Interviewer: The target is a Mop domain-containing protein, with this sequence: MTLSARNRLSGTVESLEIGENTAEVQVELRDGETVTAVITANSAERLDLSEGDSVDAIVKATDVMVDA

The starting minibinder is: SLLKPSEYKKYSVEKELDGAKLIIIPFLNKDGNYVIPAVLKKGKKEVIMIDQFPVGKITNKEFKKSVEDMVEDAKELLEEMN

In silico complex, binder last:
């Protein structure tokens, strides 16, 4: 099955801020911009997510909002 | 039936897939959306894939299907990590 309507943002984990219930993962993209993903603190800890890890953030095309 | 805020955690997934670990633990964000964050890690390479639905607009059946679709999507993305 193909996943045809997705946006793939490749970068590295620039920072990881693990709170009580959630974790913020800041991904530095190749052009120097960042995107932030919010996941559970449990996921970040169980997977041992670390700064410097190579990461792809996947966003469905229908979830992208355009502000013009 | 519409998914209630007390129910979403039962759709959490933890799987090992071809040398990678997949964890999906839904949460309710401050904007009133159920968030489904799929995190896949193999070594030092990660994929984070996120979907979300407003409270009051998704049923239990639809939410379960969305999590299952995320698992299938993760399997396809795993091939791209290698």
């Amino acid at each position: 099955m193909t996943l045809s309507a997705r946006n793939r943002l490749s970068g590295t984990v620039e920072s990881l801020e693990i709170g009580e219930n959630t974790a913020e993962v800041q991904v530095e993209l190749r052009d120097g911009e960042t995107v932030t993903a919010v996941i559970t603190a449990n996921s970040a800890e169980r997977l041992d997510l670390s700064e410097g890890d190579s990461v792809d953030a996947i966003v469905k095309a229908t979830d992208v909002m355009v502000d013009a | 039936s519409l998914l209630k805020p007390s129910e979403y955690k039962k759709y959490s997934v933890e799987k090992e897939l071809d040398g990678a670990k997949l964890i999906i633990i839904p949460f309710l964000n401050k904007d009133g959306n159920y968030v489904i964050p799929a995190v896949l890690k193999k070594g030092k390479k990660e994929v984070i894939m996120i979907d979300q639905f407003p409270v009051g607009k998704i049923t239990n059946k639809e939410f379960k299907k969305s999590v299952e679709d995320m698992v299938e999507d993760a399997k396809e993305l795993l091939e791209e990590m290698n």

Designer: Every structure and binding effect here is a prediction model's presumably reasonable guess, and none is a measurement.

Interviewer: The first mutant is E14V. In the binder's first strand, E14 forms a salt bridge with target R46. What does valine do?

Designer: It ties with the starting design in silico, so the start remains our baseline. V14 only grazes R46, which suggests that the salt bridge is dispensable.

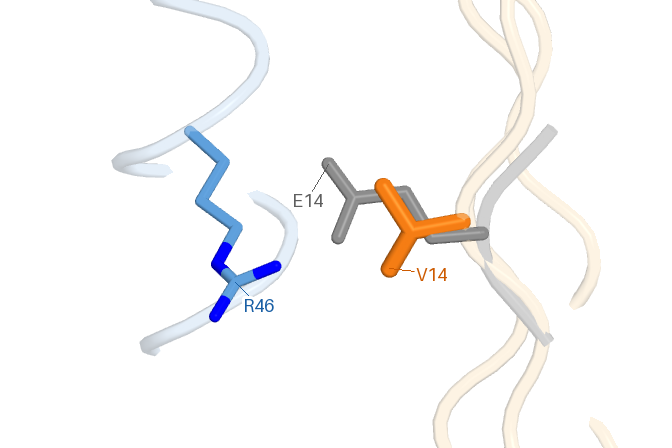
E14V is shown beside target R46, with the old side chain gray, the new one orange and the target blue. Throughout, dashed lines are the polar contacts of just the one model drawn; only those that persist from model to model count as bonds in the text.

Interviewer: What about D51A? In the binder's fifth strand, D51 rests against target K60 and pairs with its charge, but also lies near the negative D63.

Designer: The model finds binding about as likely, and D51 stays. Alanine still touches K60. Losing an attraction and a repulsion together may cancel out, or neither may matter much.

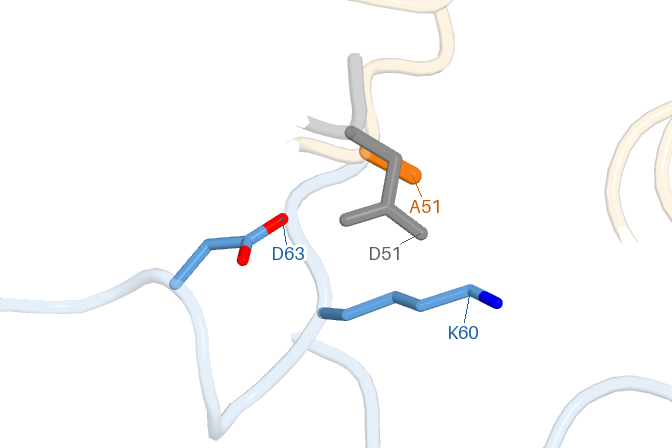
D51A is shown with target K60 and D63.

Interviewer: Binder F27, in the third strand, lies against target V38, I39 and T40. How does F27I fare?

Designer: It underperforms the baseline in silico. The model cannot place this mutant reliably, so its contacts are unknown. A smaller, branched side chain may fail to cover the surface that the flat ring covers.

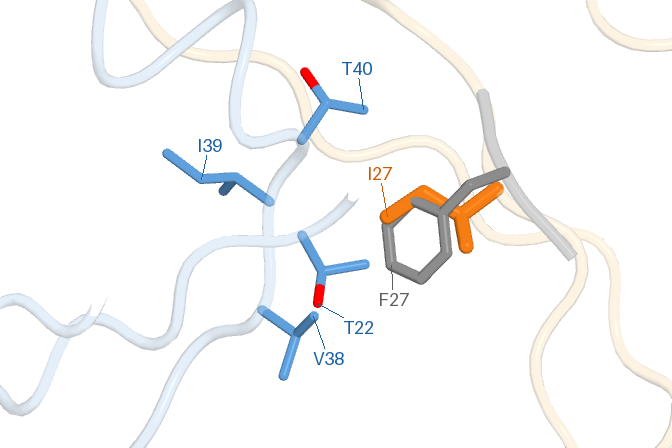
F27I is shown with target T22, V38, I39 and T40.

Interviewer: And F27K, replacing the same ring over target V38 to T40?

Designer: That mutant is far less likely to bind, by the model, and F27 stays. Again no dependable binding arrangement emerges. Lysine removes the ring and brings a charge that would probably be costly to bury against this strand.

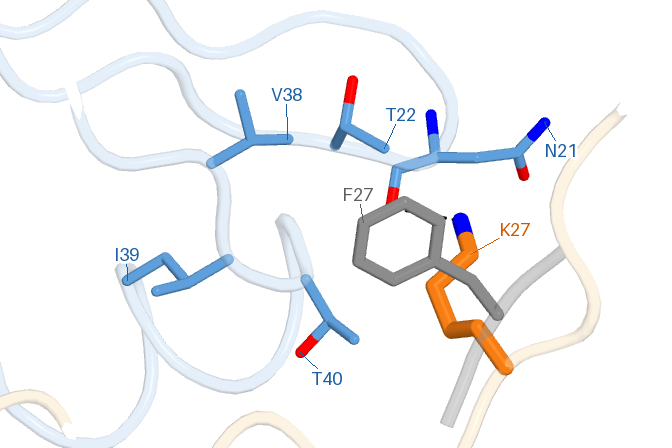
F27K is shown with target N21, T22, V38, I39 and T40.

Interviewer: L78A shortens a residue in the binder's second helix that has no consistent contact with the target. What happens?

Designer: It outperforms the start in silico and becomes the baseline. A78 makes no consistent contact either, so the interface contacts do not explain the gain.

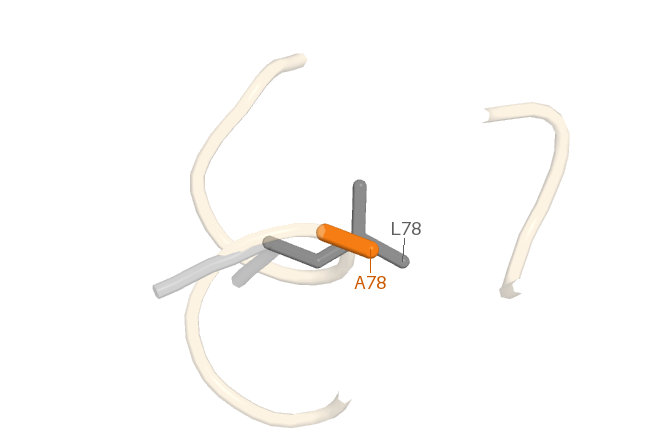
L78A is shown, with no target residue near enough to draw.

Interviewer: E14L returns to the binder glutamate that pairs with target R46. How does leucine compare?

Designer: By the model, binding becomes far less likely, so E14 is retained. There is no trustworthy complex to inspect. The lost salt bridge alone is a poor explanation, because valine was tolerated. Leucine's shape or its weaker preference for strands might matter, though this baseline also differs by L78A.

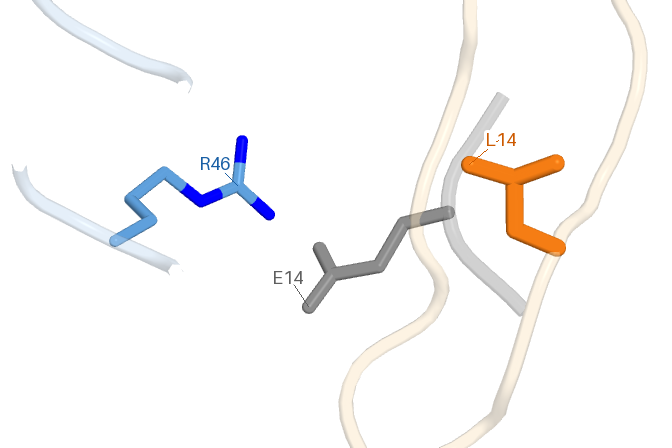
E14L is overlaid on the earlier design's pose, beside target R46.

Interviewer: In the binder's second strand, I25 sits against target T40 and N42. What comes of I25E?

Designer: This mutant is more likely to bind, by the model, and I25E joins L78A in the baseline. Glutamate keeps both contacts and adds hydrogen bonds to target T40, N42 and S43. Their hydroxyl and amide groups probably favor a partner that accepts hydrogen bonds, which isoleucine's side chain cannot do. Elsewhere, binder K41 gains contact with target L49 and binder E76 with target L3, while binder I23 leaves target S43 and binder K21 nears the like charge of target R46.

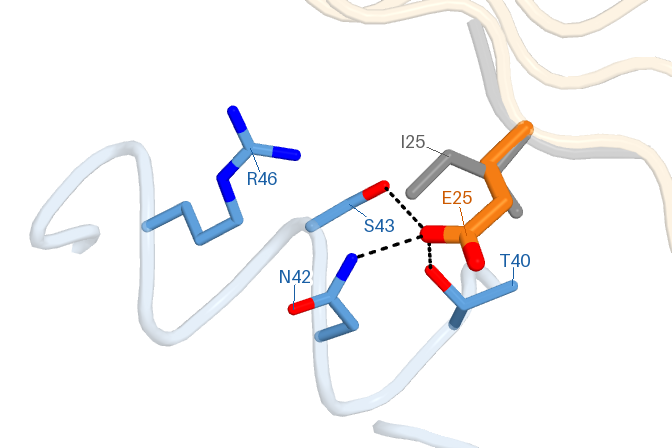
I25E is shown with target T40, N42, S43 and R46.

Interviewer: Binder F27 now touches target T22 as well as V38, I39 and T40. What does F27S do?

Designer: It underperforms in silico and is dropped. Serine only brushes T40. Binder E25 also loses its hydrogen bond to target S43, and binder K41 its contact with target L49. Serine seems too small to span this patch.

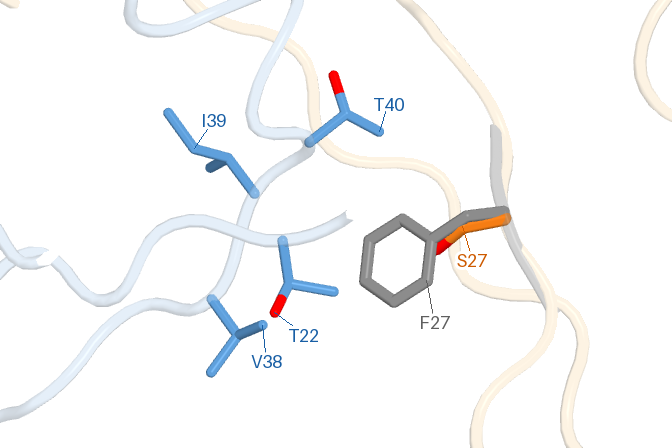
F27S is shown with target T22, V38, I39 and T40.

Interviewer: And F27Y, on that same patch?

Designer: It comes out level in silico, so phenylalanine stays. Tyrosine preserves the ring's contacts and adds a hydrogen bond to the backbone of target V38, without evident benefit. Taken with isoleucine, lysine and serine, this suggests that the aromatic ring is what counts.

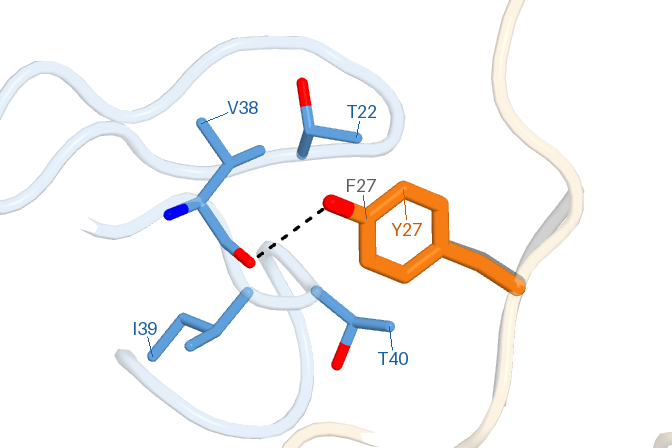
F27Y is shown with target T22, V38, I39 and T40.

Interviewer: L77, in the binder's second helix, leans on target L3. How does L77I do?

Designer: Predicted binding is essentially unchanged, and the baseline stands. Isoleucine just skims target R8 and I58, and binder E76 loses touch with target L3. The contacts with L3 appear to contribute little.

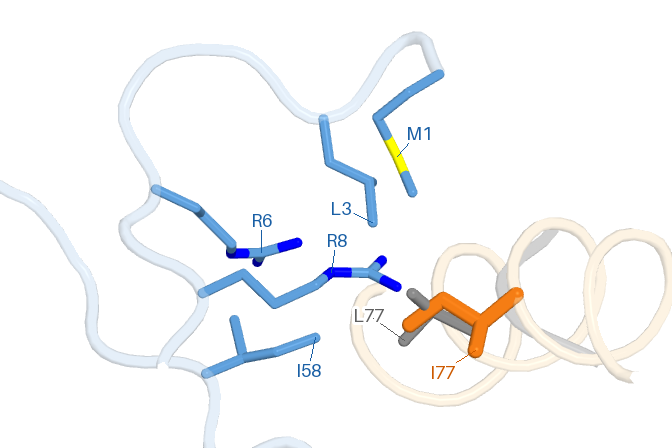
L77I is shown with target M1, L3, R6, R8 and I58.

Interviewer: M49L alters a residue in the binder's fifth strand that contacts target I58. What is the result?

Designer: The mutant matches the baseline in silico and is not carried forward. Leucine also rests on I58, so either hydrophobic side chain seems adequate.

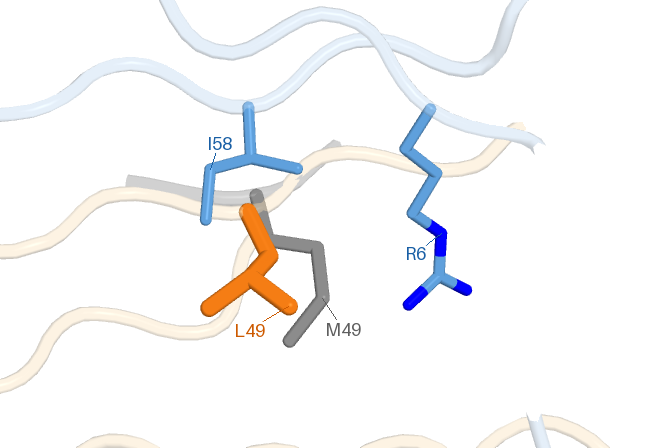
M49L is shown with target R6 and I58.

Interviewer: V39, in the binder's fourth strand, meets target I39, L47 and L49. What about V39D?

Designer: It underperforms by a wide margin in silico, and valine stays. The model finds no convincing placement for it. Those target residues are all hydrophobic, so aspartate would probably have to shed its water with no polar partner to compensate.

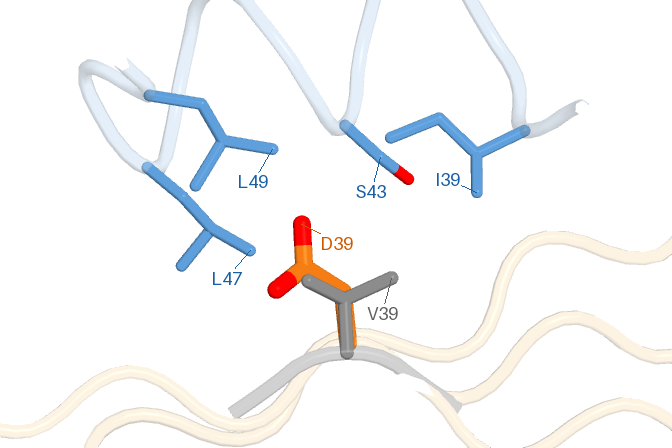
V39D is overlaid on the earlier design's pose, with target I39, S43, L47 and L49.

Interviewer: D51E lengthens the binder acid that touches target K60 and forms a salt bridge with it. What follows?

Designer: It is about as likely to bind, by the model, so D51 remains. Glutamate keeps both interactions, while binder E76 slips away from target L3. Since alanine was also tolerated, this position looks permissive.

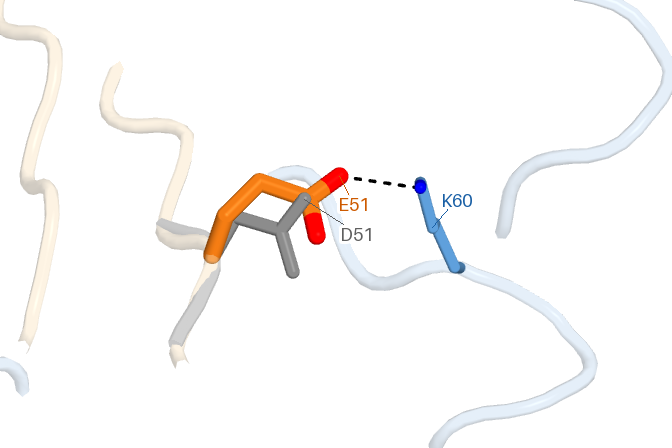
D51E is shown with target K60.

Interviewer: Back at binder L77, which contacts target L3, how does L77M compare?

Designer: The two are on a par in silico, and leucine is kept. Methionine settles against target I58 instead. Binder E76 loses target L3, and binder K21 is no longer close to target R46. The model shows no clear preference among the hydrophobic residues tried here.

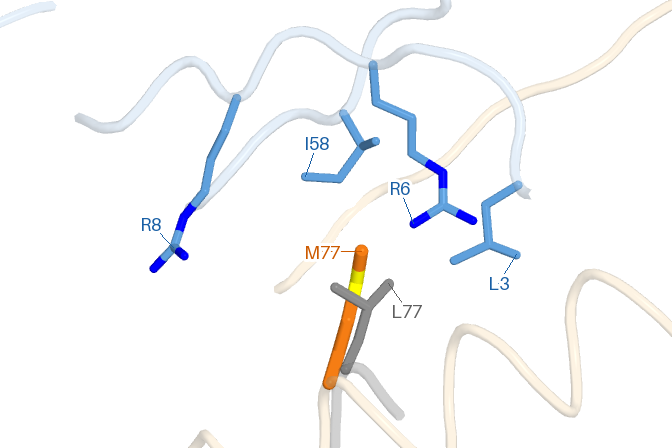
L77M is shown with target L3, R6, R8 and I58.

Interviewer: In the binder's fifth strand, E46 touches target L49, D53 and V55, with its charge near that of D53. Its backbone hydrogen-bonds to those of target S54 and D56. What does E46V do?

Designer: It outperforms the baseline in silico and is carried forward with L78A and I25E. Valine keeps those contacts and backbone bonds without placing a negative charge beside D53. That relief is a likely reason, and valine's preference for strands may help. The gain comes even though binder V39 and K41 lose contact with target L49, and binder E76 with target L3.

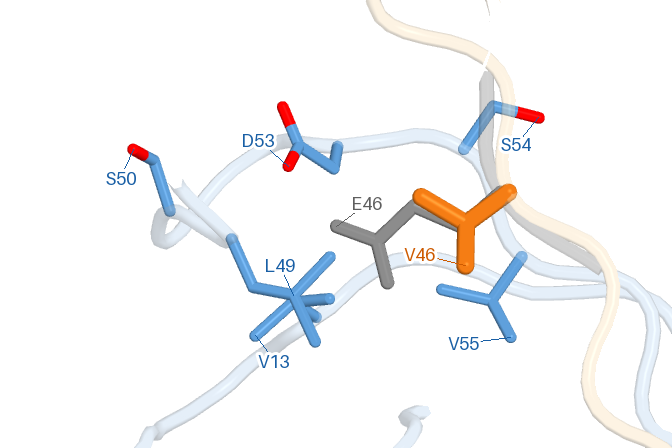
E46V is shown with target V13, L49, S50, D53, S54 and V55.

Interviewer: Binder E25 hydrogen-bonds to target T40, N42 and S43. What happens with E25D?

Designer: The model sees little difference, and E25 stays. The shorter aspartate still bonds to T40 and N42, but gives up the bond to S43 and the close fit against N42. An acid that reaches T40 and N42 may be enough.

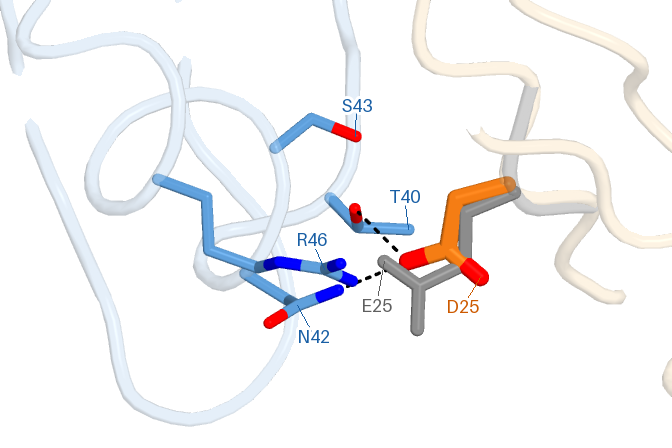
E25D is shown with target T40, N42, S43 and R46.

Interviewer: Y8, in the binder's first helix, has no lasting contact with the target. How does Y8R fare?

Designer: It is neither more nor less likely to bind, by the model, and is not adopted. Arginine does not engage the target consistently either, which probably explains the tie.

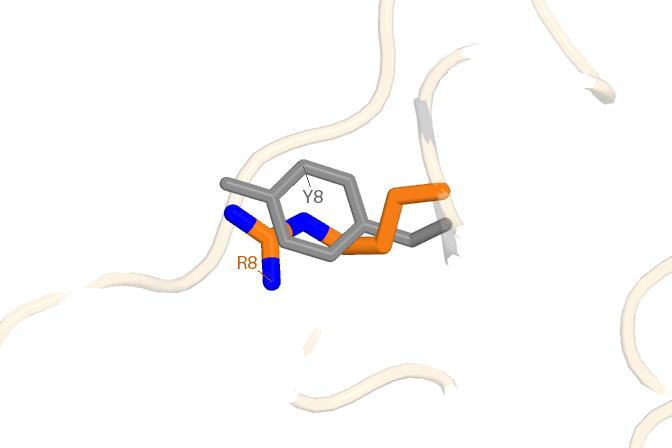
Y8R is shown, with no target residue near enough to draw.

Interviewer: Which design is best overall?

Designer: The one combining I25E, E46V and L78A, which far outperforms the start in silico and has a confidently predicted interface. Its sequence is: SLLKPSEYKKYSVEKELDGAKLIIEPFLNKDGNYVIPAVLKKGKKVVIMIDQFPVGKITNKEFKKSVEDMVEDAKELAEEMN

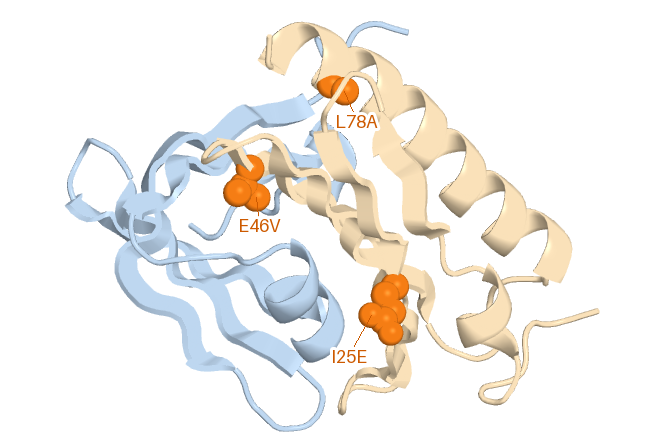
The final complex is shown with the target pale blue, the binder pale orange and the I25E, E46V and L78A side chains as orange spheres.

Interviewer: So what does this target want from a binder?

Designer: The predictions favor strand pairing, with the backbone of binder residues 44, 46 and 48 hydrogen-bonded along target S54, D56 and I58. At binder position 46, they prefer valine to an acid beside target D53. They also favor a hydrophobic residue such as valine at binder position 39, facing target I39 and L47, and an aromatic ring at binder position 27, over target T22 and V38 to T40. At binder position 25, they favor an acid that can hydrogen-bond to target T40 and N42.

On the binder, the changes to avoid are a non-aromatic residue at 27, aspartate at 39 and leucine at 14, although valine at 14 is tolerated. Positions 8, 49, 51 and 77 accept the substitutions tried, and alanine at 78 is favored for reasons the contacts do not reveal.